# Designing a minibinder against PhnG

The target is the bacterial alpha-D-ribose 1-methylphosphonate 5-triphosphate synthase subunit PhnG.

Target sequence: MKPDSDMKAPMDRQTRARKEWMGVLARTGTESLEAAYARLDPEPRYEHLRPPEVGMAMVRARAEARGERFNLGEMTMCRCSVRLADGSVGHGFVAGRDARHAELAALFDALLQDPESGPALRRAVIDPLSAALDKGRRERAAKTAATRVNFFTMVRGQD

Starting binder sequence: GFFSDYFDSLEELMDYLWDDILDVLKYLYAFTDPDSDFEIDLVFKGDRVSITITIKRGGRVKAEASATSLIKDAPATLQRLAEEALAKYLQ

Modelled complex:
Amino acid sequence: MKPDSDMKAPMDRQTRARKEWMGVLARTGTESLEAAYARLDPEPRYEHLRPPEVGMAMVRARAEARGERFNLGEMTMCRCSVRLADGSVGHGFVAGRDARHAELAALFDALLQDPESGPALRRAVIDPLSAALDKGRRERAAKTAATRVNFFTMVRGQD
Amino acid sequence: GFFSDYFDSLEELMDYLWDDILDVLKYLYAFTDPDSDFEIDLVFKGDRVSITITIKRGGRVKAEASATSLIKDAPATLQRLAEEALAKYLQ
């Protein structure tokens, strides 16, 4: 039996780690990131390569069997890119219009890439935030599931 | 069911996939030029979904990847297509 396609090598460890912490940064509230920023010592020096900007991403979905379209439409997003004094570049990409959120996400993305200080920063900032997000997701999922049972309208088409 | 044994509406299915879609967008943004734009198209038919991920700059398509898979495999398919599209973009 042949594989269905040529498999690409798995995403390398560094790229996977960065994808993970970018996800945490984007989902964490701005107040929590401000608190983490305030604890940095020394205060990081950086400049904007791309100041925070609101933009759109297009996500479209449809169900062909019924001919219906369900458009998520354009998602409002804010993005920012910063450069640290050592030349490291960080990117922030967050849903909504919160410019400071995008800036802090970019800043931490850049700081986390430092092989010397990044691992400690990940343990001090990313890991606790990730744990808090996981707890909150489980709590909301339980409430959403209960709400869906109470208000869910089942639509059944012929198979 | 309407789309599969697990989902009764397109809205429910998109809520299920929303975090995976956001992860794709964050990944692409982190590794492409800052002026890049992204499109993700999903077409559901029966228990399958056809997904296309497109990376654009200046209104022009720079890279595109697509595949069809079972809906239950859509999260993995989204991730794989994002990696494929990015690899093409970087060449």

All structures and outcomes here come from computation, with nothing measured by experiment.

## The binder's first helix

The first candidate carries p.Asp15Glu, in the binder's first helix, and predicted binding is unchanged. The starting design has no reliable placement on the target, so there are no old contacts to compare. The longer acid finds no lasting partner.

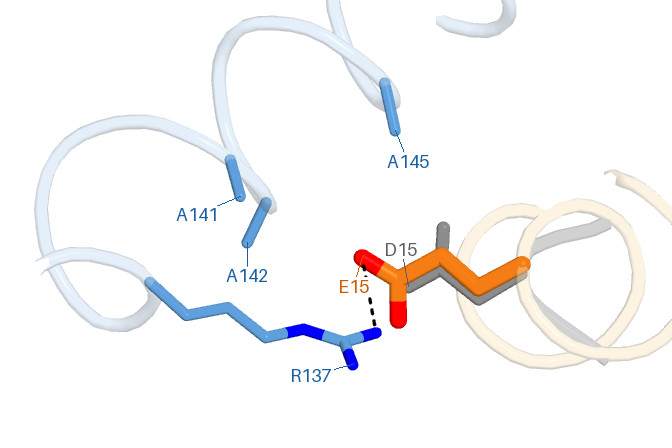
p.Asp15Glu near target Arg137, Ala141 and Ala145, with the old binder overlaid on the new pose, the old side chain gray, the new one orange and target residues blue. These views use one predicted model apiece and draw its polar contacts as dashes; the text follows the consensus of the predictions, so the two can differ.

With p.Leu10Pro, p.Tyr29Phe and p.Leu42Phe together, the design ranks about level with the start. In the helix, Pro10 rests on target Leu72 and Phe29 on target Arg79 and Phe93. Phe42, in the first strand, covers target Val59 and Ala61 and makes backbone hydrogen bonds to target Arg60 and Arg62. These plausible contacts bring no overall gain.

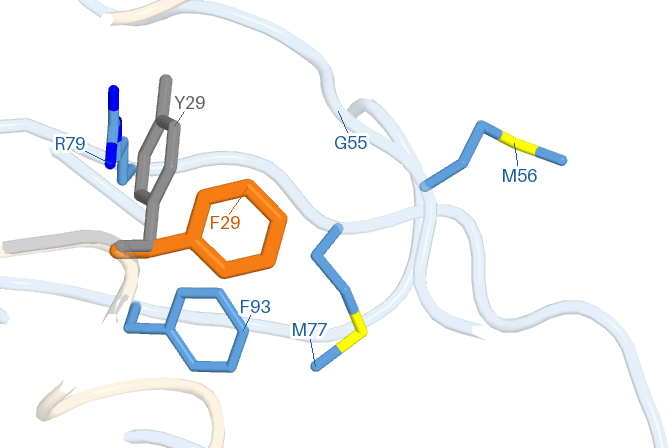
p.Tyr29Phe near target Met77, Arg79 and Phe93, with the old binder overlaid on the new pose.

Pairing p.Tyr27Trp with p.Lys45Arg also leaves the ranking where it was. The large Trp27 ring lies against target Met11, Thr15 and Lys19, while Arg45 on the strand leans on target Glu64. The starting design remains the current lead.

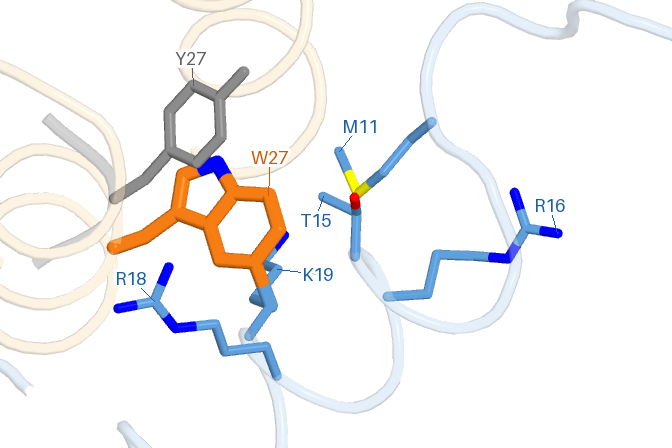
p.Tyr27Trp with target Met11, Thr15 and Lys19.

Next, p.Asp15Glu returns alongside p.Lys26Arg, and the modelled interface improves. Glu15 only grazes target Val149, but Arg26 packs against target Ala26 and Phe93, despite the nearby positive charge of target Arg27. Since Glu15 did nothing alone, the arginine is the likelier cause, perhaps because its flat tip suits an aromatic neighbour. Both mutations enter the current lead.

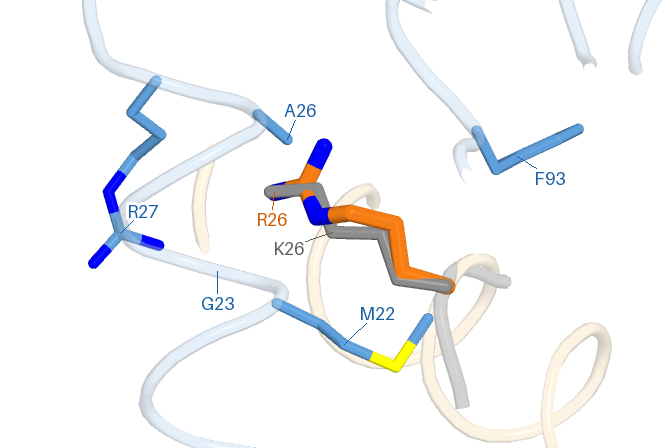
p.Lys26Arg with target Ala26, Arg27 and Phe93.

## The loops and the first strand

A candidate with two loop mutations, p.Phe2Leu and p.Pro34Leu, ranks higher and becomes the current lead. The binder shifts, and Leu2 reaches target Arg66 and Glu68, where phenylalanine had no stable contact. Leu34 keeps proline's backbone hydrogen bond to target Arg50 and adds packing on target Leu49 and His91. Either leucine could be responsible.

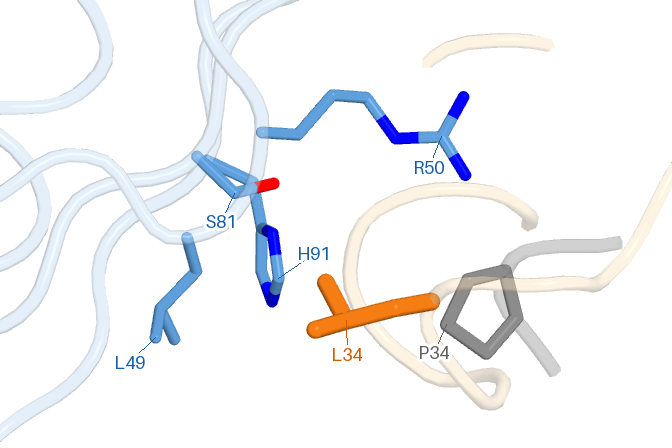
p.Pro34Leu with target Leu49, Arg50 and His91.

Predicted binding holds steady with p.Glu12Asp and p.Leu42Tyr. Shortening the helix residue at 12 loses its salt bridge to target Arg148. Tyr42 preserves the strand's backbone bonds and extends its packing from target Ala61 to Val59. The pose moves and other contacts form, including binder Met14 on target Leu72, so gains and losses may cancel.

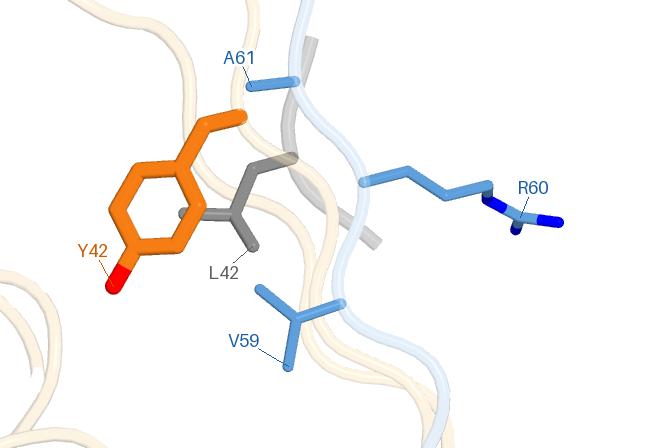
p.Leu42Tyr with target Val59, Arg60 and Ala61.

The combination of p.Leu2His and p.Asp37Gln ranks no better or worse. His2 gives up the contacts with target Arg66 and Glu68, and neutral Gln37 drops the strand's salt bridge to target Arg79. Binder Lys45 picks up target Glu64. Neither lost interaction appears essential.

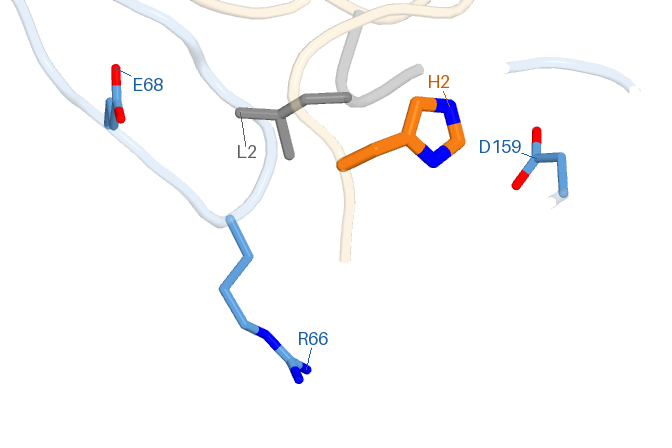
p.Leu2His with target Arg66 and Glu68.

Introducing p.Leu2Asn, p.Tyr29Trp and p.Glu39Gln makes little difference to the ranking. Position 2 again lets go of the target. Tyr29 packed on target Arg79, His91 and Phe93 and hydrogen-bonded to target Ser81. Trp29 trades the His91 and Ser81 contacts for target Arg50, suggesting that another large ring can serve here. Gln39 stays on target Met58 but loses the salt bridge to target Arg60.

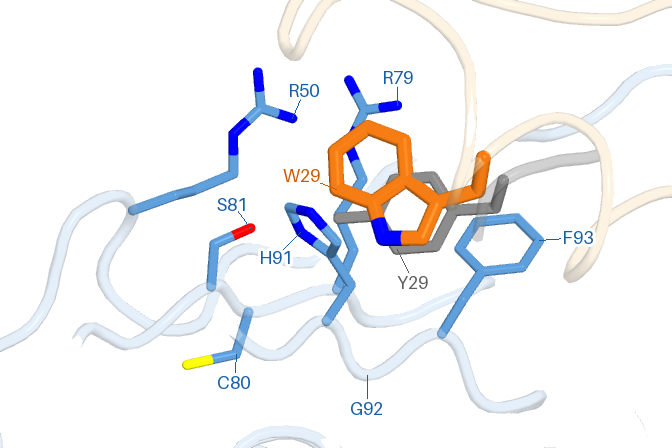
p.Tyr29Trp with target Arg50, Arg79, Ser81, His91 and Phe93.

## Where the helix and strand meet the target

On its own, p.Met14Ala is expected to hurt. The methionine in the binder's helix reached target Ala61 and Phe151, whereas alanine merely brushes target Leu72. As this is the only mutation, the loss belongs to position 14, probably because a methyl group cannot fill the space of a long, nonpolar side chain.

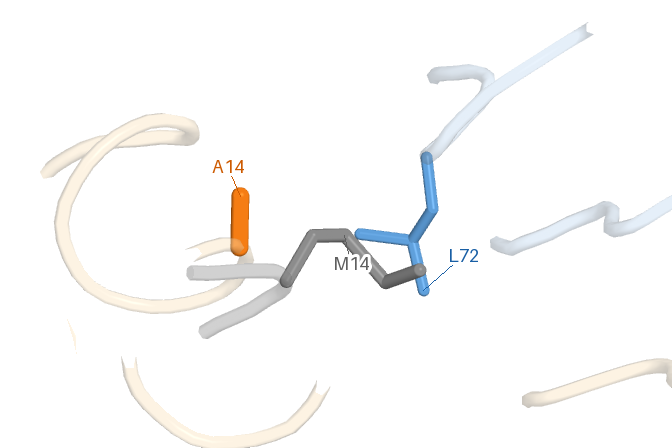
p.Met14Ala near target Leu72, with the old binder overlaid on the new pose.

The ranking stays much the same with p.Glu15Ala and p.Leu34Ile. Ala15 loses glutamate's packing on target Phe151. Ile34 keeps target Leu49 and the backbone bond to target Arg50, exchanging contact with target His91 for packing on that arginine. The pose shifts, and both replacements seem tolerated.

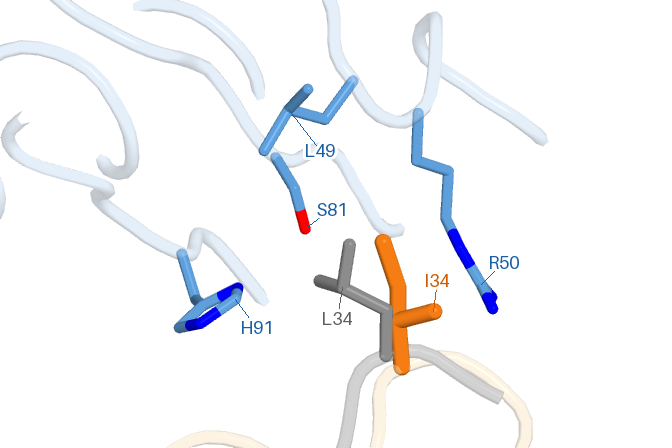
p.Leu34Ile with target Leu49, Arg50 and His91.

When p.Ala30Glu is combined with p.Leu42Met, the modelled interface deteriorates. Ala30, in the helix, sat against target Met22 with a backbone hydrogen bond to target Arg18. Glu30 loses both and only skims target His91. Nearby, binder Leu22, Asp23 and Arg26 lose contacts with target Met77, Arg27 and Ala26, respectively. Met42 reproduces leucine's contacts, so suspicion falls on a larger, charged residue unsettling the helix, though it is not tested alone.

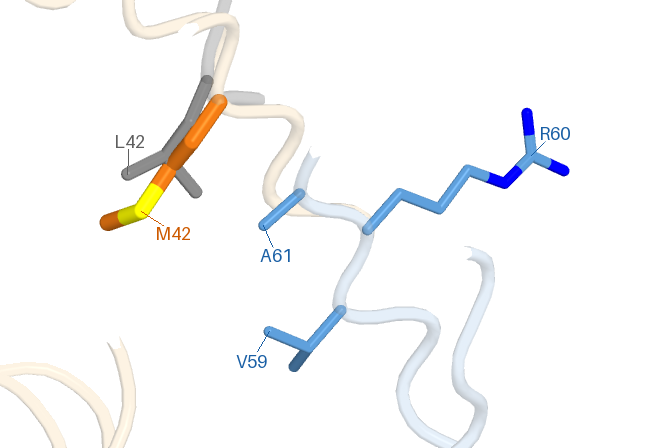
p.Leu42Met with target Val59, Arg60 and Ala61.

Two tyrosines, p.Glu12Tyr and p.Asp41Tyr, leave predicted binding unchanged. Tyr12 replaces the salt bridge to target Arg148 with packing on that residue and target Phe151. On the strand, Tyr41 loses the salt bridge to target Arg60 but still packs there, and hydrogen-bonds to target Arg62 and Arg69. Rings and acids may be comparable partners for these arginines.

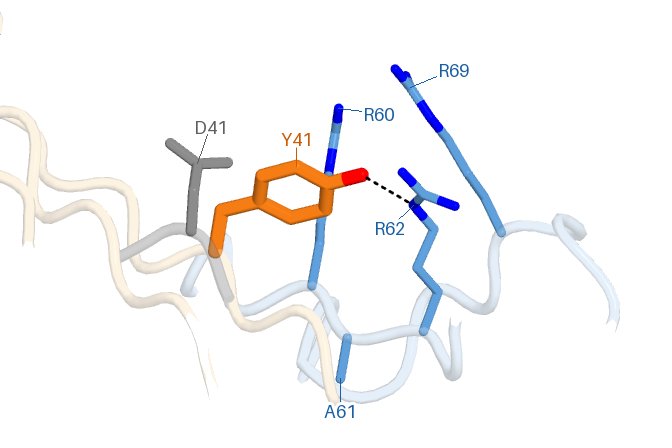
p.Asp41Tyr with target Arg60, Arg62 and Arg69.

Three helix mutations, p.Leu10Tyr, p.Asp19His and p.Tyr27Pro, produce a candidate that ranks alongside the current lead. As the pose shifts, position 10 moves from target Ala61 to Phe70 and Leu72. His19, like the aspartate, hardly reaches target Arg27. Pro27 keeps target Lys19 but loses target Met11. Proline tends to strain helices, which could mask a gain elsewhere.

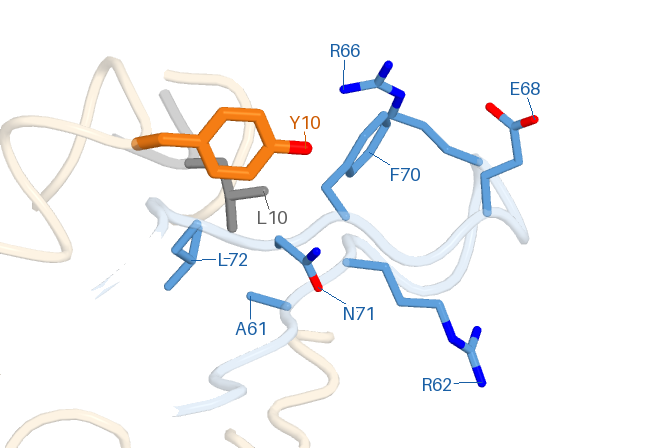
p.Leu10Tyr with target Ala61, Phe70 and Leu72.

## The surface around target Arg79

The single strand mutation p.Phe38Tyr ranks better and joins the current lead. Its own contacts hardly explain why: phenylalanine grazed target Met58, and tyrosine grazes target Met58 and Arg79. Elsewhere, binder Arg26 gains target Met22, and binder Tyr29 gains target Arg50 and Cys80. The added hydroxyl may act indirectly, by settling the helix against the target.

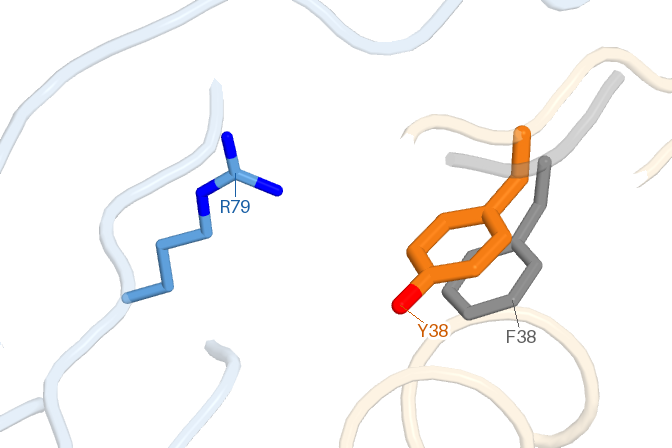
p.Phe38Tyr beside target Arg79.

With p.Tyr29Lys and p.Ile40Phe, predicted binding is sharply reduced. Tyr29 hydrogen-bonded to target Arg50 and Ser81 and packed on target Arg50, Arg79, Cys80, His91, Gly92 and Phe93. Lys29 retains only the His91 packing and brings a positive charge close to Arg50. The binder shifts, and its Ser36 and Asp37 release target Arg79. Phe40 keeps the backbone bonds to target Met58 and Arg60 and adds target Val59, making the lost tyrosine the more likely culprit.

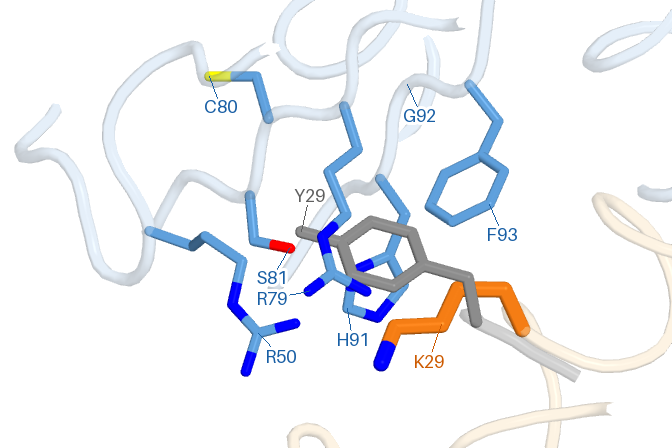
p.Tyr29Lys with target Arg50, Arg79, Ser81, His91 and Phe93.

A candidate bearing p.Tyr29Ala, p.Glu39Ile and p.Phe44Val ranks far lower. The pose moves, and Ala29 touches only target Phe93. Ile39 stays on target Met58 without the salt bridge to target Arg60, while Val44 preserves the backbone bonds to target Arg62 and Glu64. That salt bridge was lost earlier without overall cost, so the missing ring at 29 is again the probable cause, although the mutations are not separated.

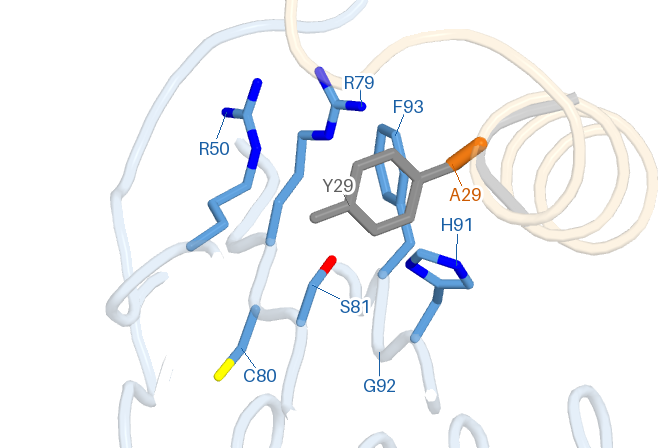
p.Tyr29Ala with target Arg50, Arg79, Ser81, His91 and Phe93.

## The ends of the first helix

The modelled interface deteriorates markedly with p.Ser9Glu, p.Met14Leu and p.Asp35Asn. Loop position 9 has no lasting contact before or after, and loop position 35 still just brushes target Arg50. Leu14 keeps target Ala61 and adds target Leu72 as the pose shifts. The contacts do not explain the drop. Branched leucine may fit less well than flexible methionine, but either loop mutation could also matter.

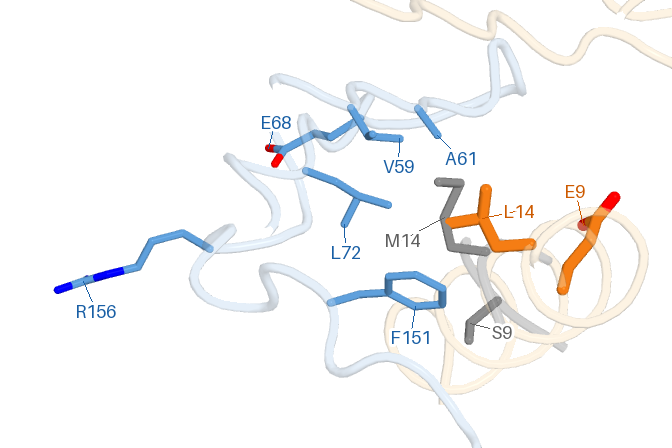
p.Met14Leu and p.Ser9Glu with target Val59, Ala61, Glu68, Leu72 and Phe151.

Together, p.Leu10Tyr, p.Phe31Tyr and p.Ala87Val are expected to help, and all three enter the current lead. In a shifted pose, position 10 leaves target Ala61 and Arg62 for Phe70. Phe31 only grazed target Thr15 and Arg18, but Tyr31 packs on both and hydrogen-bonds to the arginine. Position 87, in the second helix, has no stable target contact with either residue. Tyr31 offers an appealing explanation, since Tyr10 appeared earlier without a net gain, but no mutation is isolated.

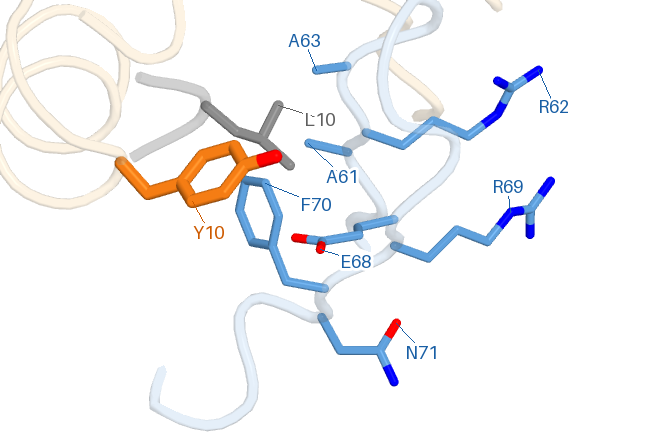
p.Leu10Tyr with target Ala61, Arg62 and Phe70.

## What PhnG asks of a binder

This last lead is the best design overall, ranking far above the start with a confidently predicted interface. It carries p.Phe2Leu, p.Leu10Tyr, p.Asp15Glu, p.Lys26Arg, p.Phe31Tyr, p.Pro34Leu, p.Phe38Tyr and p.Ala87Val.

Final binder sequence: GLFSDYFDSYEELMEYLWDDILDVLRYLYAYTDLDSDYEIDLVFKGDRVSITITIKRGGRVKAEASATSLIKDAPATLQRLAEEALVKYLQ

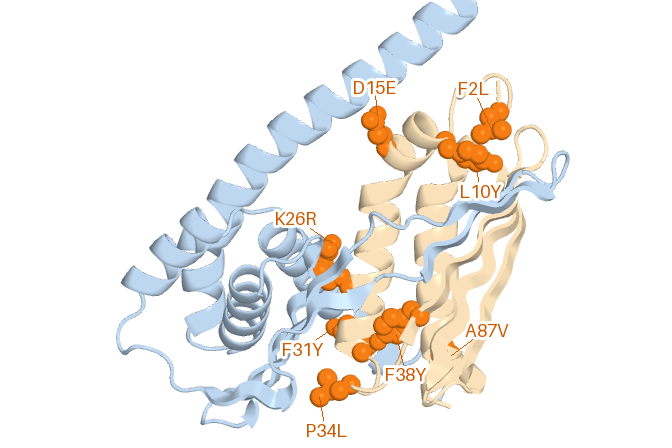
The whole final complex, with the target pale blue, the binder pale orange and side chains that differ from the start as orange spheres.

The predictions favor a helix and a strand working together. The binder's strand pairs through its backbone at positions 40, 42 and 44 with target Met58, Arg60, Arg62 and Glu64, and those bonds survive several side-chain swaps. Binder Glu39 and Asp41 complement target Arg60, though each seems replaceable.

On the binder's helix, the predictions favor a large aromatic at 29, where tyrosine spans the patch around target Arg50, Ser81, His91 and Phe93. They also favor methionine at 14 near target Leu72, arginine at 26 against target Phe93, and a small alanine at 30 against target Met22. The best design adds tyrosine at 31 facing target Arg18 and at 10 facing target Phe70, with tyrosine at 38 apparently giving indirect support.

The clearest substitution to avoid is alanine at binder position 14. Lysine or alanine at 29, glutamate at 30 and leucine at 14 also accompany reduced predicted binding, although each is seen only alongside other mutations.